# Side-chain requirements of a minibinder for a Bet v I/major latex protein

The binder covers a patch of strands, loops and a short helical stretch on the Bet v I/Major latex protein of Dillenia turbinata. This surface is largely polar, with charged and amide side chains alongside histidines and a tyrosine. All structures and binding effects described here are computed, and none has been tested experimentally.

Target sequence: MGLSGVVETQTEIKSDGDLFHEIFGGKLHQMRHAASEHVQNIELHEGDWGTPGSIILWHYNLGGKYLTAKEVIEFVDEPNKHIGFKVFEGDIMNYYKSFKIDVKVVPQGETNIIKWKIEYEKLNEDVQDPNHYLDFAIVVTKAIESHHLTNA

Starting minibinder, 85 residues: SAEEILEELRERLSRGEEIPSEEIREIIDRAREAFERLLEEDPEEAERIFYKSVRELVPYLPDEDFNYLFRLLKKAIQEFQEANQ

Predicted complex (target, then binder):
Amino acid sequence: MGLSGVVETQTEIKSDGDLFHEIFGGKLHQMRHAASEHVQNIELHEGDWGTPGSIILWHYNLGGKYLTAKEVIEFVDEPNKHIGFKVFEGDIMNYYKSFKIDVKVVPQGETNIIKWKIEYEKLNEDVQDPNHYLDFAIVVTKAIESHHLTNA
Amino acid sequence: SAEEILEELRERLSRGEEIPSEEIREIIDRAREAFERLLEEDPEEAERIFYKSVRELVPYLPDEDFNYLFRLLKKAIQEFQEANQ
Repeated sequence: MGLSGVVETQTEIKSDGDLFHEIFGGKLHQMRHAASEHVQNIELHEGDWGTPGSIILWHYNLGGKYLTAKEVIEFVDEPNKHIGFKVFEGDIMNYYKSFKIDVKVVPQGETNIIKWKIEYEKLNEDVQDPNHYLDFAIVVTKAIESHHLTNA
Repeated sequence: SAEEILEELRERLSRGEEIPSEEIREIIDRAREAFERLLEEDPEEAERIFYKSVRELVPYLPDEDFNYLFRLLKKAIQEFQEANQ
């Protein structure tokens, strides 16, 4: 209703959950290999891969448009396979005053549930809820799954 | 053309040819020169060719060389856009 909100989604993967978590934790540089149709490159702008406080630059394609985002790694909760990021620069910030995204891997027997959450504040009331960014996260999740299943 | 230079590099690498690091860098530098000319002539086509070519090289180009190519061509695009604001 107001400018602030939370949206979330989840999907199931049949690939290794530790490998999925590892990409977002310490091996983001592998994203151009694992999800090449959607992510062109990821650069370490400052700090170290997988380290809270480090700054990551994404080059990605959403809806046929090539976009960028800079984000800081806010936390890495290894026991819970839960990693949070805050976007502070790039195309997303044309619409949102605040944009935080986190991903969690929840083991479920022989498969894994990948949970995505976005916490946001819109710049104005005309901005849509960021469900299309959750849809993108799912698309990337499925690309990573396919990559791991093909190359494992 | 930039596209032809990068496609030839992709083909050589895809068939397992071992290309010395210095030669890869030289090929990328030639591609950049051709790419800058394309940017002047048709910036939309240049951007299309950039993203197409780098994606096709992902499976074959060593990480260090990919990052060099990506940064070099992306910087050329950004400088062109700033100069034409």

The binder's third helix sets Tyr51 against target Gln40 and Tyr66, Arg55 against Ser36 and Glu37, and Val58 against Arg32 and His33. Its fourth helix addresses target Arg32, Gln40, Asn41, Glu43 and His59. Each candidate carries mutations in the binder and is compared with the baseline, the best design up to that point.

## 1. Val58→His and Asp63→Ser

With Val58→His and Asp63→Ser, the candidate is predicted to bind far more weakly, and no reliable complex emerges. In the baseline, Val58 rests against target Arg32 and His33, while Asp63 forms a salt bridge with Arg32. Serine lacks that charge and histidine is bulkier than valine, so either could be responsible.

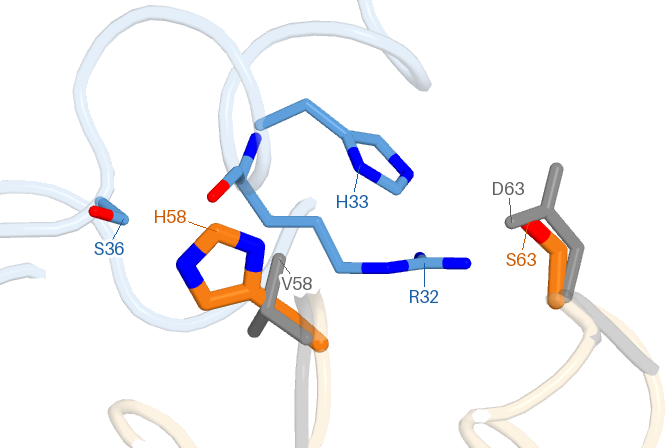
Val58→His and Asp63→Ser overlaid on the baseline pose near target Arg32, His33 and Ser36, with old side chains gray, new ones orange and target residues blue. Only one of the repeated predictions is pictured each time, with dashes for its possible hydrogen bonds; some don't hold up in repeat predictions, and the text doesn't count them.

## 2. Tyr51→Arg and Val58→Thr

Tyr51→Arg with Val58→Thr is strongly disfavored by the calculation, leaving the binder's placement uncertain. Arginine puts a charge where the ring met target Gln40 and Tyr66, and threonine adds a hydroxyl beside Arg32 and His33. Both sites may prefer less polar packing, but their effects cannot be separated.

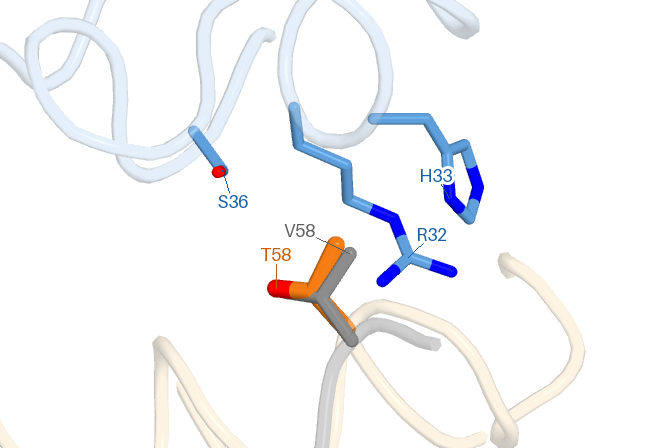
Val58→Thr with target Arg32, His33 and Ser36.

## 3. Tyr51→Ser and Phe66→Tyr

The candidate combining Tyr51→Ser and Phe66→Tyr underperforms badly in silico and has no dependable pose. Serine removes most of the side chain that touched target Gln40 and Tyr66. The other mutation adds a hydroxyl to the ring beside target Arg32 and Asn41. This pair alone does not show which is costly.

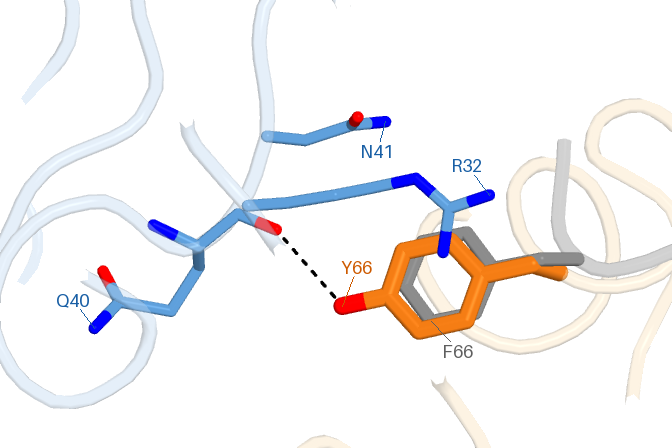
Phe66→Tyr with target Arg32, Gln40 and Asn41.

## 4. Val58→Ala

Val58→Ala is inferior by the score. Alanine makes a backbone-mediated hydrogen bond with target His33 but gives up valine's packing against Arg32 and His33. A lone methyl group probably fills this space too poorly for the bond to compensate.

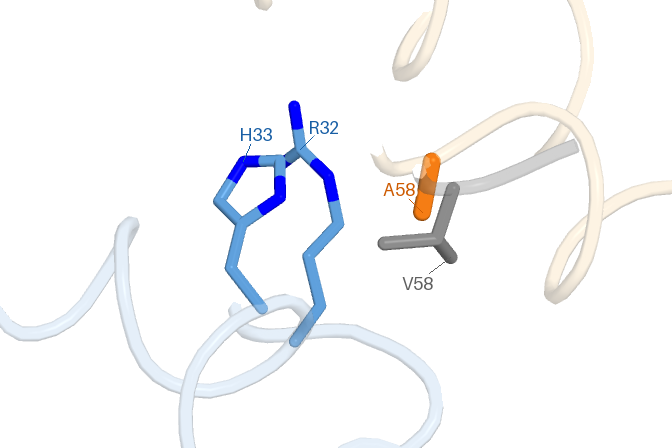
Val58→Ala with target Arg32 and His33.

## 5. Arg55→Tyr and Asp63→Ile

Arg55→Tyr plus Asp63→Ile is predicted to bind much more weakly, without a credible docked arrangement. A rigid ring replaces the flexible chain along target Ser36 and Glu37, and isoleucine cannot pair with Arg32. As in candidate 1, losing that salt bridge is a plausible but unisolated cause.

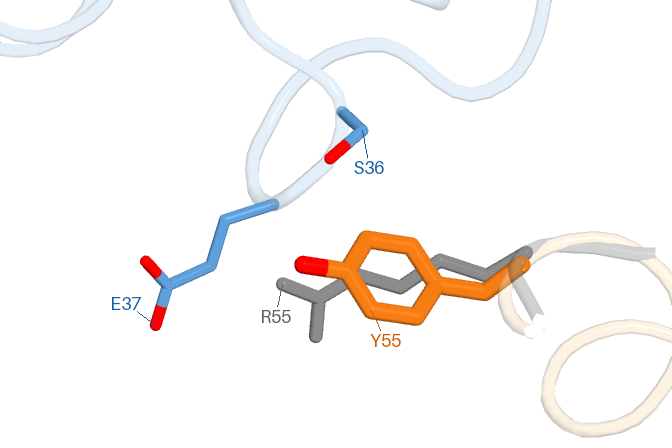
Arg55→Tyr overlaid on the baseline pose, with target Ser36 and Glu37.

## 6. Tyr51→Met and Val58→Tyr

The calculation heavily disfavors Tyr51→Met with Val58→Tyr and cannot place the binder with confidence. Methionine offers target Gln40 and Tyr66 a flexible chain in place of a ring. Tyrosine may crowd Arg32 and His33 where the compact valine fits, although either mutation could contribute.

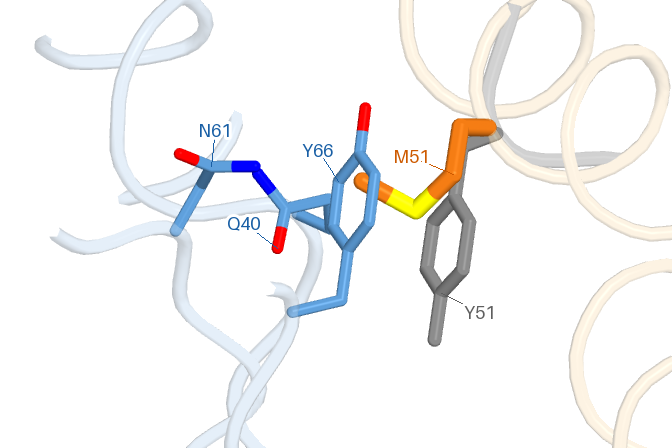
Tyr51→Met overlaid on the baseline pose, with target Gln40, Asn61 and Tyr66.

## 7. Arg55→Lys and Phe66→Thr

Together, Arg55→Lys and Phe66→Thr are far inferior by the score, and the complex is poorly defined. Lysine keeps the positive charge near target Ser36 and Glu37, whereas threonine removes the ring lying against Arg32 and Asn41. The second change is chemically more drastic and so the likelier cause.

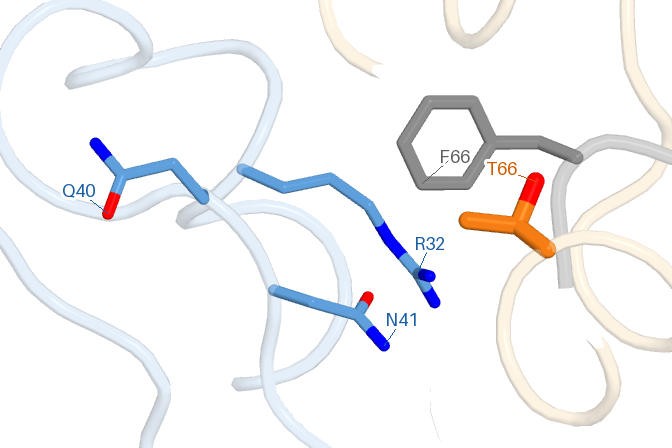
Phe66→Thr with target Arg32, Gln40 and Asn41.

## 8. Phe70→Tyr and Lys74→Arg

Phe70→Tyr with Lys74→Arg underperforms by a wide margin in silico, yielding no trustworthy pose. Phe70 sits against target Gln40, Asn41 and His59, while Lys74 only grazes His59. Both replacements are conservative, but both need extra room.

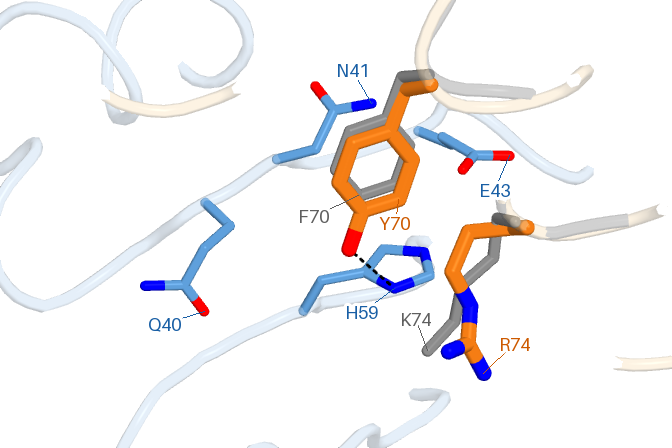
Phe70→Tyr and Lys74→Arg with target Gln40, Asn41, Glu43 and His59.

## 9. Phe70→Tyr

Phe70→Tyr alone is predicted to bind far more weakly, again with no settled placement. It is therefore enough to account for candidate 8. The added hydroxyl may clash among target Gln40, Asn41 and His59, or be buried without a partner.

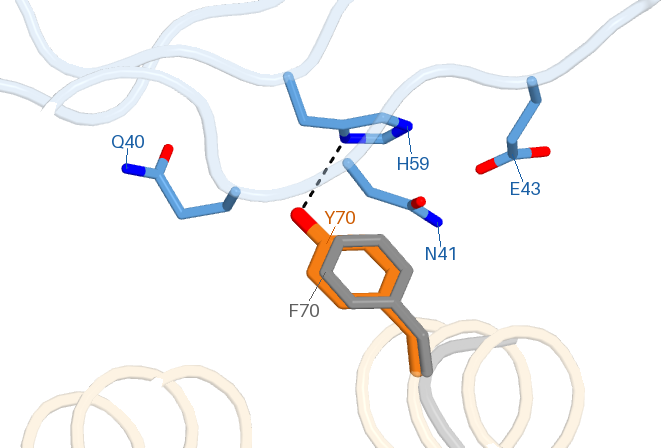
Phe70→Tyr with target Gln40, Asn41, Glu43 and His59.

## 10. Phe66→Tyr

On its own, Phe66→Tyr is favored by the calculation and enters the baseline. The ring stays against target Arg32 and Asn41, and the residue gains a hydrogen bond to the backbone of Gln40. Binder Asp63 also adds a backbone-mediated hydrogen bond with Arg32. Here the hydroxyl appears to find a partner, which points to Tyr51→Ser as the liability in candidate 3.

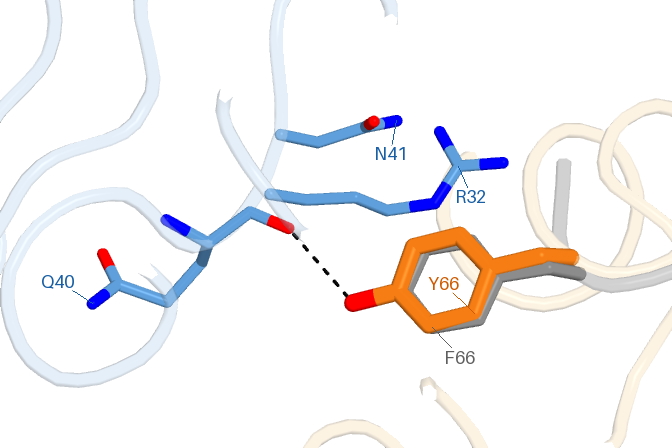
Phe66→Tyr with target Arg32, Gln40 and Asn41.

## 11. Tyr51→Val and Asn67→Asp

Tyr51→Val with Asn67→Asp outperforms the baseline in silico, and both are carried forward. Val51 keeps contact with target Gln40 and meets Asn61 instead of Tyr66. Asp67 trades asparagine's hydrogen bonds to target Arg32 and Asn41 for a salt bridge with Arg32.

Binder Glu47 and Phe50 now touch target Tyr66, and binder Val54 reaches Gln40. The binder loses Asp63's backbone-mediated bond, its Tyr66 contact with Asn41, and the salt bridge from Arg71 to target Glu43. Charge pairing and closer seating of the third helix may both help, but neither mutation can be credited alone.

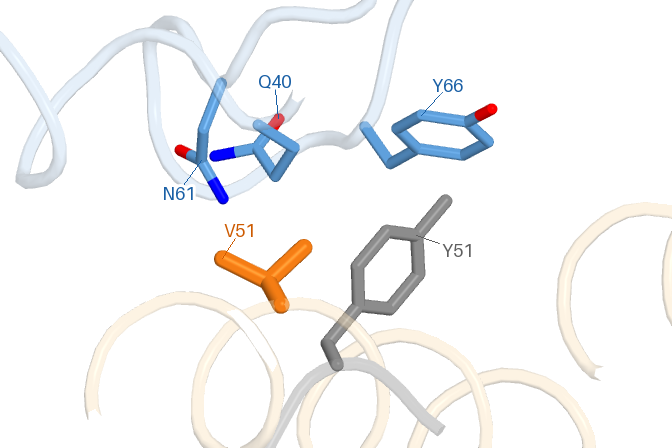
Tyr51→Val with target Gln40, Asn61 and Tyr66.

## 12. Arg55→Ile

Arg55→Ile is far inferior by the score, and its pose is unresolved. In the current baseline, Arg55 lies along target Ser36 and Glu37 and forms a salt bridge with the latter. The shorter, uncharged isoleucine presumably cannot make up for these contacts in otherwise unchanged surroundings.

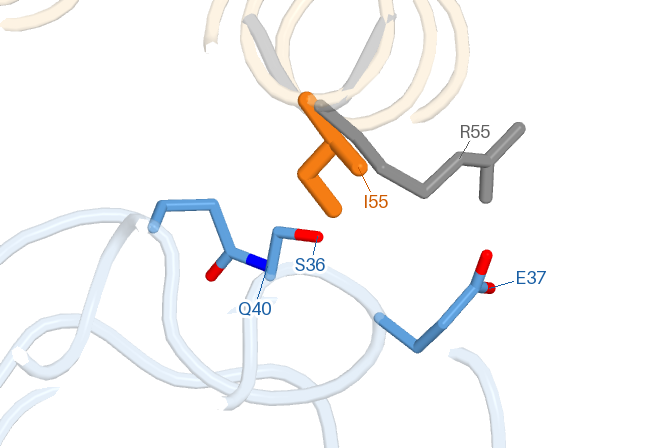
Arg55→Ile overlaid on the baseline pose, with target Ser36, Glu37 and Gln40.

## 13. Val54→Leu and Arg55→Ile

The candidate with Val54→Leu and Arg55→Ile is predicted to bind more tightly and becomes the baseline. Leu54 keeps valine's contact with target Gln40, while Ile55 leans on Glu37 without the salt bridge or the Ser36 contact. Binder Val51 gains target Tyr66, and binder Phe70 loses Gln40.

Only Leu54 distinguishes this design from candidate 12, so it reverses the outcome, perhaps by filling space beside Gln40. Whether Ile55 itself helps is unknown.

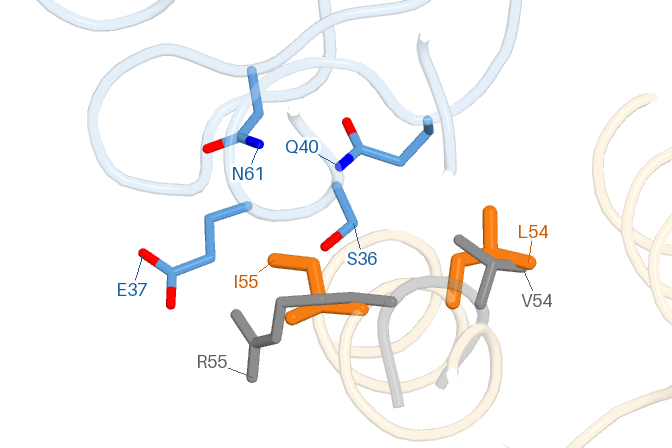
Val54→Leu and Arg55→Ile with target Ser36, Glu37, Gln40 and Asn61.

## 14. Tyr66→Glu and Ile77→Val

Binder Tyr66→Glu with Ile77→Val is sharply disfavored by the calculation, which finds no convincing complex. Glutamate removes the ring against target Arg32 and the hydroxyl suited to the Gln40 backbone. Since Ile77 only brushes target Tyr66, losing the ring probably matters more, even though an acid might seem to suit Arg32.

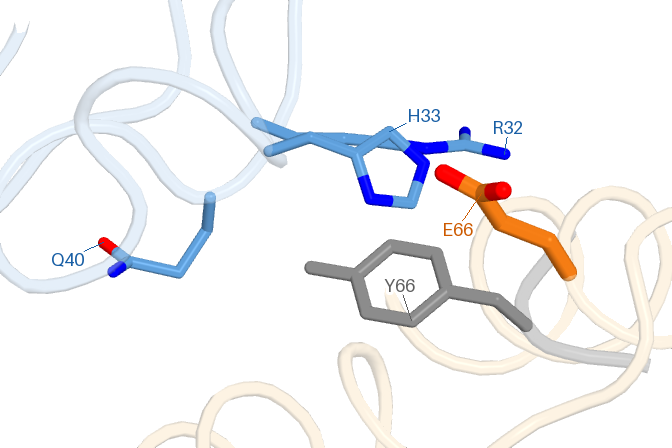
Binder Tyr66→Glu overlaid on the baseline pose, with target Arg32, His33 and Gln40.

## 15. Pro59→Asn and Lys74→Leu

Pro59→Asn with Lys74→Leu is about level by the score, so the baseline stands. The loop proline has no stable target contact, whereas Asn59 hydrogen-bonds to target His33. Leu74 exchanges lysine's salt bridge with target Glu43 and contact with His59 for packing against Tyr66, whose backbone also bonds with binder Glu47. Gains and losses appear to cancel.

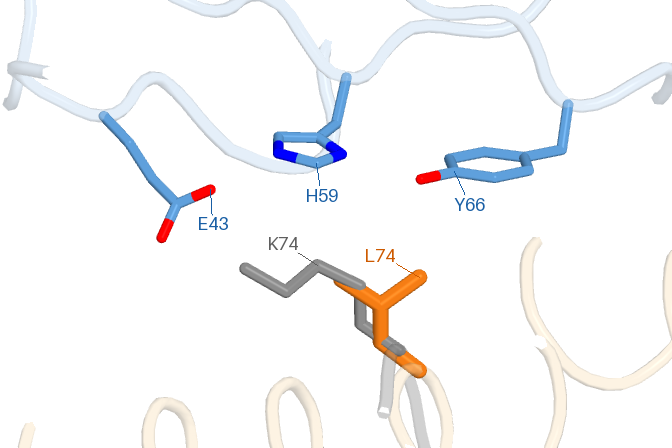
Lys74→Leu with target Glu43, His59 and Tyr66.

## 16. Lys52→Ala and Pro59→Asn

Lys52→Ala with Pro59→Asn underperforms markedly in silico, and the binder shifts. Position 52 has no lasting target contact before or after, and Asn59 lightly touches target Phe88. Binder Val51 loses target Tyr66, and Lys74 loses both Glu43 and His59. As neither original residue holds the target directly, the effect may work through the binder's shape.

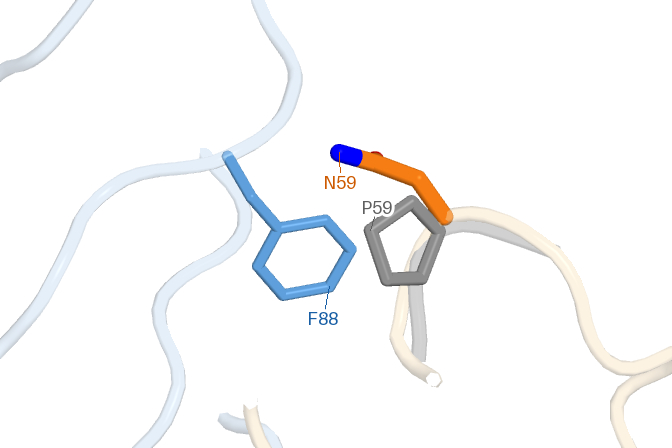
Pro59→Asn near target Phe88, with the baseline binder overlaid on the new pose.

## 17. Pro59→Asn

By itself, Pro59→Asn is predicted to bind much more weakly. The binder adopts a different pose, with Asn59 against target Phe88, so Lys52→Ala is not needed to explain candidate 16. Proline may stiffen the loop between the contact helices. Leu74 apparently offsets its loss in candidate 15, though the contacts do not establish how.

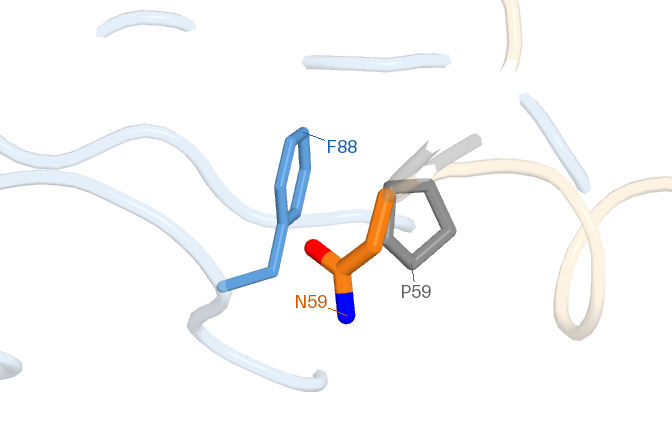
Pro59→Asn beside target Phe88, with the baseline binder superimposed on the new pose.

## Final design and target preferences

The best design is candidate 13, carrying Tyr51→Val, Val54→Leu, Arg55→Ile, Phe66→Tyr and Asn67→Asp. It is predicted to bind far more tightly than the starting design, with a confidently modeled interface.

Final sequence: SAEEILEELRERLSRGEEIPSEEIREIIDRAREAFERLLEEDPEEAERIFVKSLIELVPYLPDEDYDYLFRLLKKAIQEFQEANQ

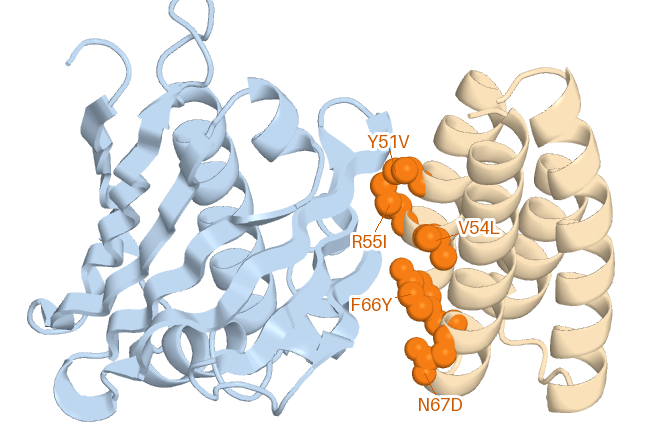
The whole final complex, with the target pale blue, the binder pale orange and side chains that differ from the start as orange spheres.

The predictions favor surrounding target Arg32 with acidic side chains at binder positions 63 and 67, a compact valine at 58 and a tyrosine at 66 that also bonds to the Gln40 backbone. Binder Phe70 covers target Asn41, Glu43 and His59, and Lys74 pairs with Glu43, although that charge appears negotiable.

Along the third helix, the predictions favor nonpolar packing: binder Phe50 and Val51 at target Tyr66, with Val51 also at Asn61, Leu54 at Gln40 and Ile55 at Glu37. They argue against Ile55 without Leu54, serine at 51, alanine at 58, tyrosine at 70 and asparagine at 59 while Lys74 remains. On the less direct evidence of paired mutations, they also discourage removing the acid at 63 or the ring at 66.